Scientist: The target is a bacterial VOC domain-containing protein: MKVIHLAIATNEIDKSVKDYTERLGKEPSIVVPDEYALWRTEQINLSIRQDASCNPGELRHLGFEDSNAKEFTASKDVNGILWESFSAEQQAEEINKFWPNAHYQPNEAG

The starting binder is: SAVERDATLRRLIREAAREAKKYPKNSKKRKEIAAKYLRKAADYMEANGFSYNDMREFMPEMVAKGGFTPSELAYRPGPNYYYPV

Structure prediction before any mutation:
């Protein structure tokens, strides 16, 4: 079972959190203040990353949340875009390594 | 970790920290330095048979040992580079 992962950059993370929560009809799975937010639904694994220098809405990478993933992997496509493959648990592990105080545990999507 | 096991990766973090020390936290220059060294480390690890998981470990080590902030490591001067989250 695979859910598309979309990672974008923003320079307005607080406004983005409000906006995307309304659009998705669901609270973020995790918010790292001033840094990052993640929504997990049955249809999309959407993350946003604060970057003051970005072009707002700029694609960071794509991928799949895949419940059958055995390890976190990635590869580049013909356009140079990174495509990740990961389980919800592996994504949480990555978040918690980068932000140790997040203490994020994934829950069911939706 | 890959950084603990490899002298080149440790040197790259030390060099990045030394270079970045000259500039204010979260300045554009520190972000450019972070991106430069992430690219150098990724190229080195790719050439030397490190796994993608080893490459992912370098990013948190730039925070822990390099003195960079997570915000500085978010900067992307172009596509194609590994990023945590």
């Amino acid at each position: 079972m695979k859910v598309i992962h979309l990672a974008i950059a923003t320079n307005e993370i607080d406004k983005s959190v409000k906006d995307y929560t309304e659009r998705l009809g669901k609270e973020p799975s995790i918010v790292v203040p001033d840094e990052y937010a993640l929504w997990r639904t049955e249809q999309i694994n959407l993350s946003i990353r604060q970057d003051a220098s970005c072009n707002p809405g700029e694609l960071r990478h794509l991928g799949f949340e895949d419940s059958n993933a055995k390890e976190f992997t990635a590869s580049k496509d013909v356009n140079g875009i990174l495509w990740e493959s990961f389980s919800a648990e592996q994504q949480a592990e990555e978040i918690n390594k980068f932000w140790p105080n997040a203490h994020y545990q994934p829950n069911e999507a939706g | 970790s890959a950084v603990e096991r490899d002298a080149t990766l440790r040197r790259l973090i030390r060099e990045a920290a030394r270079e970045a020390k000259k500039y204010p936290k979260n300045s554009k220059k520190r972000k450019e330095i972070a991106a430069k060294y992430l690219r150098k480390a990724a190229d080195y690890m790719e050439a030397n048979g490190f796994s993608y998981n080893d490459m992912r470990e370098f990013m948190p080590e730039m925070v822990a040992k390099g003195g960079f902030t997570p915000s500085e490591l978010a900067y992307r001067p172009g596509p194609n580079y590994y990023y945590p989250v």

All structures and outcomes here are computed predictions, not measurements.

Should I prioritize a binder with Ala74Glu and Val85Trp?

Colleague: No, predicted binding falls sharply. In the parent, Ala74 touches target Arg49, while Val85 nestles among target Tyr36, Glu94, Phe98 and Trp99. The variant cannot be placed reliably; tryptophan may overfill that aromatic pocket.

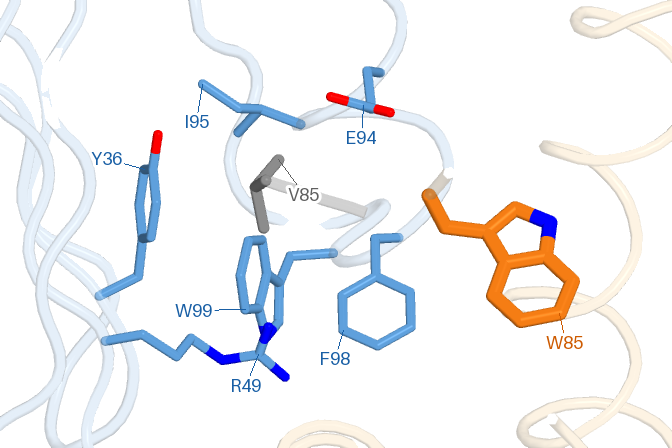
Val85Trp overlaid on the parent's pose, with the old side chain gray, the new orange, and target Tyr36, Phe98 and Trp99 blue. Here and below, any dashes link polar atoms that lie close in one sampled model; the text goes by what most predictions agree on, which may be fewer bonds.

Scientist: Which way do Pro70Asp, Tyr81Lys and Tyr83Leu shift affinity?

Colleague: Steeply downward, by prediction. The binder's two loop tyrosines contribute little contact, but Pro70, in helix 4, rests against target Phe98 and Trp99. No clear binding mode emerges, perhaps because aspartate puts a charge against those rings.

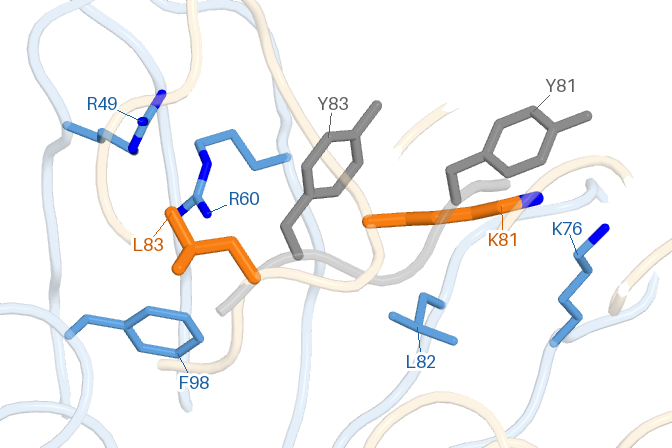
Tyr83Leu and Tyr81Lys, with target Arg60, Lys76 and Leu82.

Scientist: Do Tyr52Gln, Arg56Pro and Tyr81Phe leave affinity intact?

Colleague: No, modelled affinity drops greatly, leaving the pose uncertain. In binder helix 3, Tyr52 touches target Ala74, and Arg56 lies against target Phe72 and forms a salt bridge with Glu94. Proline cannot make that bridge and may distort the helix.

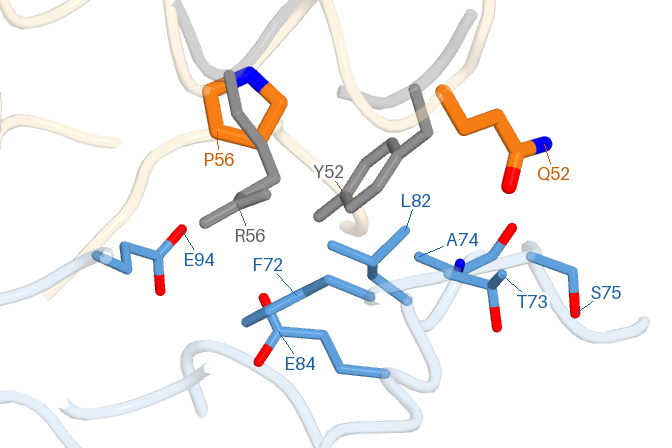
Tyr52Gln and Arg56Pro overlaid on the parent's pose, with target Phe72, Ala74 and Glu94.

Scientist: Would Tyr52Ile, Val63Arg and Leu73Tyr make the binder better?

Colleague: Probably not; it looks far worse. The parent's Val63 and Leu73 both meet target Phe98. Charge or extra bulk could disrupt this nonpolar packing, though the new contacts are unresolved.

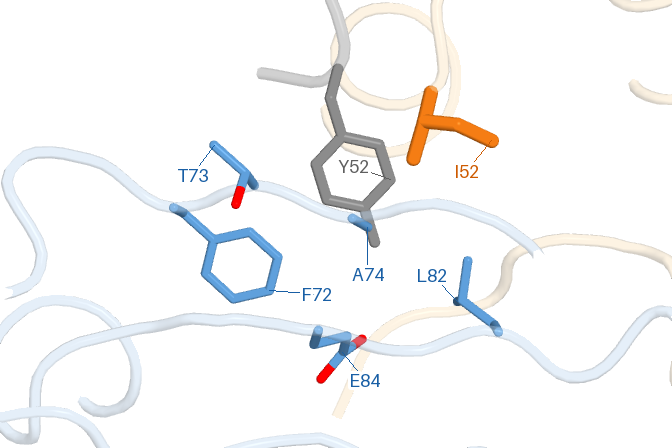
Tyr52Ile, with target Phe72, Ala74 and Leu82.

Scientist: Is Tyr52Asn with Arg56Lys and Val63Met worth prioritizing?

Colleague: No, expected binding is much weaker, with no dependable pose. Lysine keeps the charge but may not reproduce arginine's fit against target Phe72 and Glu94, and methionine may crowd target Phe98.

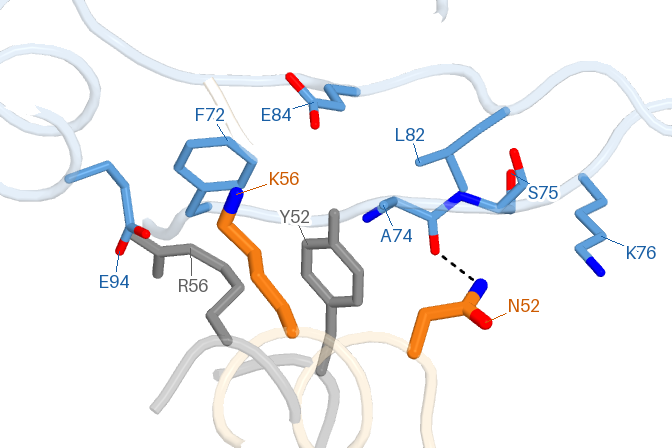
Tyr52Asn and Arg56Lys, with target Phe72, Ala74 and Glu94.

Scientist: Where does affinity go with Tyr52Trp, Arg56Lys and Arg76Ala?

Colleague: It is predicted to fall a long way. Binder Arg76 hydrogen-bonds to the backbone of target Leu59, despite sitting near the target's like-charged Arg60. Alanine would remove both bond and repulsion, but without a trustworthy structure the cause stays open.

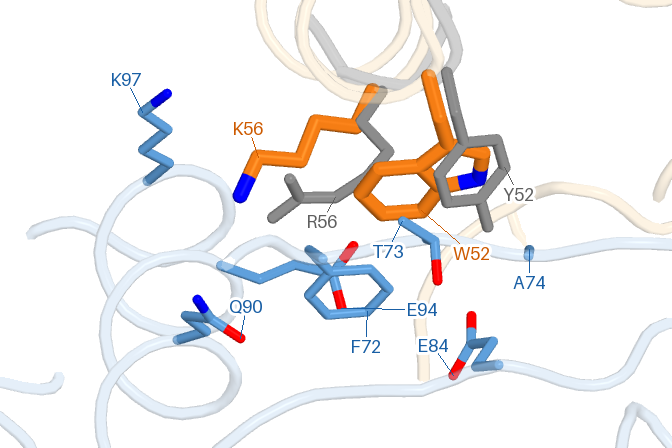
Tyr52Trp and Arg56Lys overlaid on the parent's pose, with target Phe72, Ala74 and Glu94.

Scientist: Is affinity unchanged by Lys31Arg, Tyr52Asp and Tyr83Met?

Colleague: No, predicted affinity rises greatly, and this variant becomes the parent. Where tyrosine touched target Ala74, Asp52 meets target Ser75 and Lys76 and hydrogen-bonds to the lysine's backbone; the nearby positive charge may also suit it. Binder Tyr83 only grazed target Arg60 and His61, whereas flexible Met83 lies against the former and makes a backbone hydrogen bond to the latter. Binder position 31 has no lasting contact either way.

Elsewhere, binder Asn53, Pro60 and Pro84 gain contacts with target Thr73, Lys97 and Arg60 respectively, while Leu73 leaves target Phe98. No single substitution can take the credit.

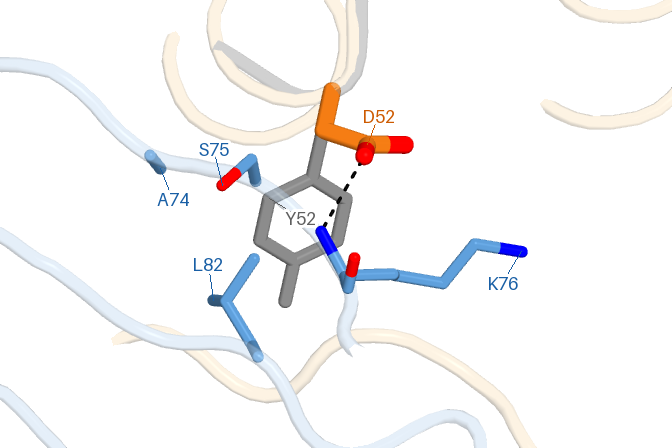
Tyr52Asp, with the old binder overlaid on the new pose beside target Ser75 and Lys76.

Scientist: Would Val63Trp, Ala74Ser and Val85Ile improve this parent?

Colleague: Probably not; the prediction is far worse and gives no settled arrangement. Binder Val63 touches target Phe98, Ala74 touches target Arg49, and Val85 occupies the aromatic pocket. Each replacement is larger, so space may be limiting.

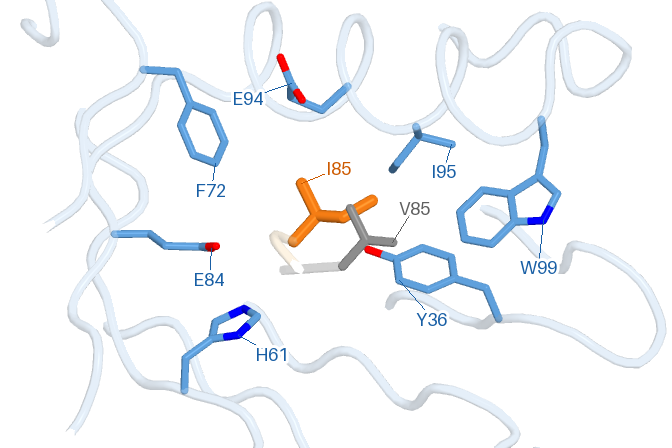
Val85Ile, with target Tyr36, Glu94 and Trp99.

Scientist: Should I prioritize Asn53Lys, Met59Tyr and Tyr82Leu?

Colleague: No, computed binding falls heavily. Binder Asn53 hydrogen-bonds to the target backbone at Phe72 and Ala74, Met59 meets target Phe98, and Tyr82 lies against target Lys76 and Leu82. The variant's placement is unclear, but long lysine may be unable to replace the short amide's bonds.

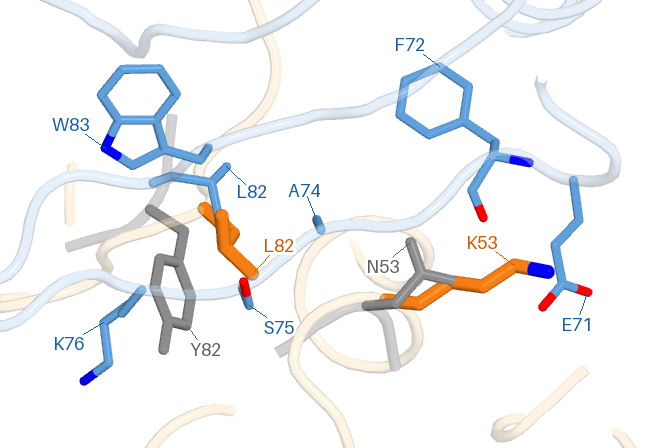
Tyr82Leu and Asn53Lys overlaid on the parent's pose, with target Phe72, Ala74, Lys76 and Leu82.

Scientist: In which direction do Asp52Tyr and Pro60Val move affinity?

Colleague: Downward, in the model. Tyr52 trades target Ser75 and Lys76 for Phe72, Ala74, Leu82 and a hydrogen bond to Glu84. Val60 keeps proline's target partners, Lys97 and Phe98. Binder Asn53 loses target Thr73, and Val85 loses target Phe98. Gains such as a salt bridge from binder Glu57 to target Lys97 apparently do not compensate.

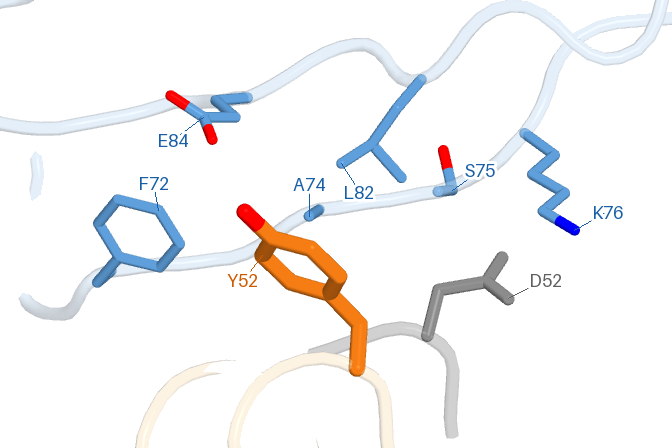
Asp52Tyr, with target Phe72, Lys76 and Glu84.

Scientist: Does affinity hold with Asn53Met, Val63Glu and Pro84Leu?

Colleague: No, it is expected to plunge, and the geometry is uncertain. Binder Pro84 touches target Phe98, and its backbone hydrogen-bonds to target Arg49 and Arg60. Leucine may loosen that loop, while Met53 lacks a hydrogen-bonding amide and Glu63 would bring charge beside the target's ring.

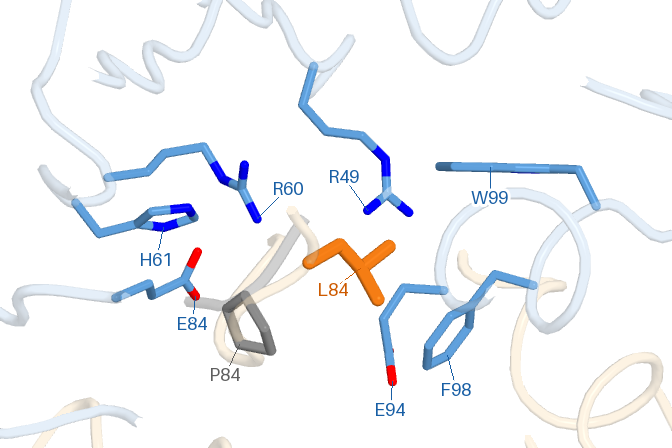
Pro84Leu, with target Arg49, Arg60 and Phe98.

Scientist: Would Asn53Arg and Arg56Tyr make a better binder?

Colleague: Probably not; it looks much worse, with no convincing fit. Tyrosine cannot keep the salt bridge to target Glu94, and arginine may be too long for Asn53's bonds to the target backbone.

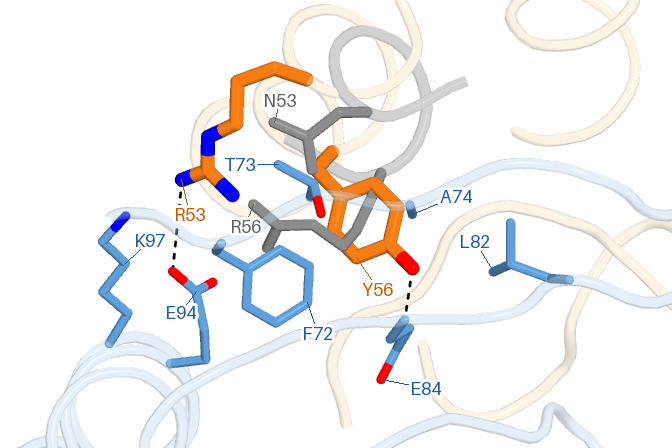
Arg56Tyr and Asn53Arg, with target Phe72, Ala74 and Glu94.

Scientist: Do Met59Phe and Ser71Arg deserve priority?

Colleague: Yes, predicted binding rises, and this becomes the parent. Ser71, in binder helix 4, only brushed target Glu35; the longer, positive arginine lies against it and forms a salt bridge. Phe59 keeps methionine's contact with target Phe98, possibly with better packing between rings. Either or both could be responsible.

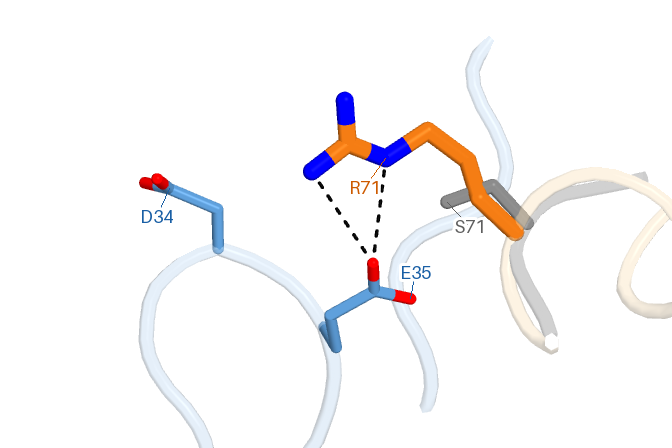
Ser71Arg, with target Asp34 and Glu35.

Scientist: How do Asp52Tyr and Phe59Met shift affinity?

Colleague: Far downward, by prediction. Met59 still touches target Phe98. Tyr52 meets target Ala74 and Leu82 but gives up Ser75 and Lys76, and neighboring binder Asn53 loses target Thr73 and its backbone pairing with Ala74. Tyrosine's bulk may unseat the helix from this strand.

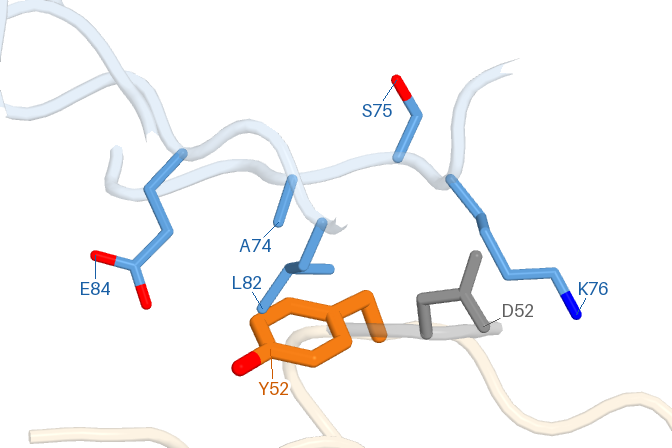
Asp52Tyr, with target Ala74, Lys76 and Leu82.

Scientist: Do Asp52Tyr, Arg71Ser and Ala74Val preserve affinity?

Colleague: No, modelled affinity drops sharply, and the binder shifts. The same strand contacts disappear, and Ser71 offers target Glu35 a backbone hydrogen bond instead of a salt bridge. The larger Val74 touches target Asp51 as well as Arg49. Binder Leu73 regains target Phe98, but Pro60 loses target Lys97.

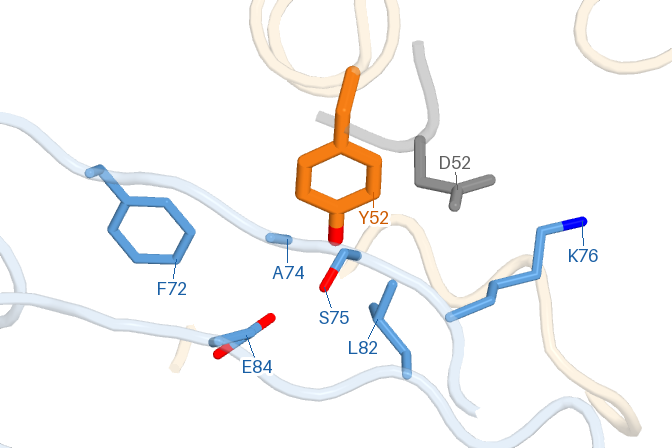
Asp52Tyr, with target Phe72, Ala74 and Leu82.

Scientist: Would Pro60Val and Arg71Ser be an improvement?

Colleague: Probably not; it looks worse. Val60 retains target Lys97 and Phe98, but serine scarcely reaches target Glu35, so the missing salt bridge is a plausible cause. Binder Asn53 also loses strand contacts, even with Asp52 present.

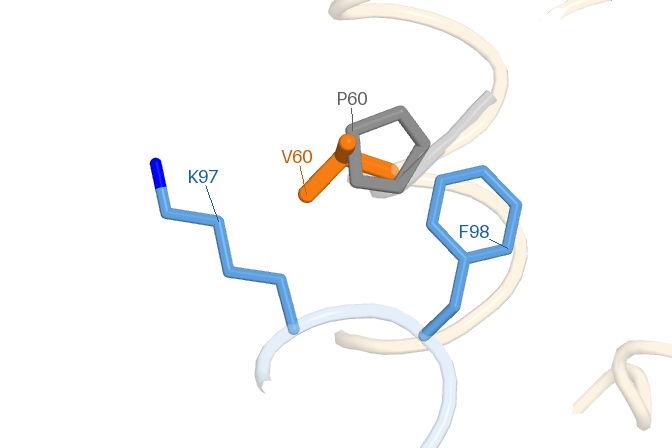
Pro60Val, with target Lys97 and Phe98.

Scientist: Which design is best overall?

Colleague: The one carrying Lys31Arg, Tyr52Asp, Met59Phe, Ser71Arg and Tyr83Met, predicted to bind far better than the start: SAVERDATLRRLIREAAREAKKYPKNSKKRREIAAKYLRKAADYMEANGFSDNDMREFFPEMVAKGGFTPRELAYRPGPNYYMPV

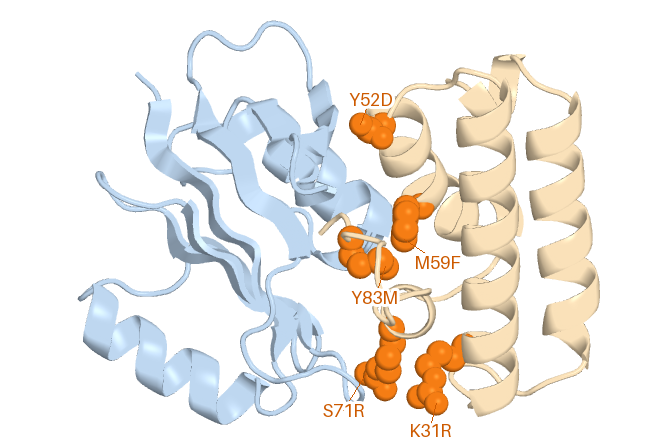
The final complex, with the target pale blue, the binder pale orange and the changed side chains as orange spheres.

Scientist: What does this target want from a binder?

Colleague: The predictions favor short polar residues, Asp52 and Asn53, along the target strand from Thr73 to Lys76. They favor nonpolar Phe59, Pro60, Val63, Pro70 and Val85 around target Phe98, and arginines at 56 and 71 paired with target Glu94 and Glu35. Binder Ala74, Met83 and Pro84 add backbone hydrogen bonds to target Arg60 or His61.

They argue against charge beside the target's aromatic patch, extra bulk at binder positions 63, 74 and 85, tyrosine at 52, and replacing Asn53 or Arg56. Because every variant combines substitutions, each of these preferences remains an inference.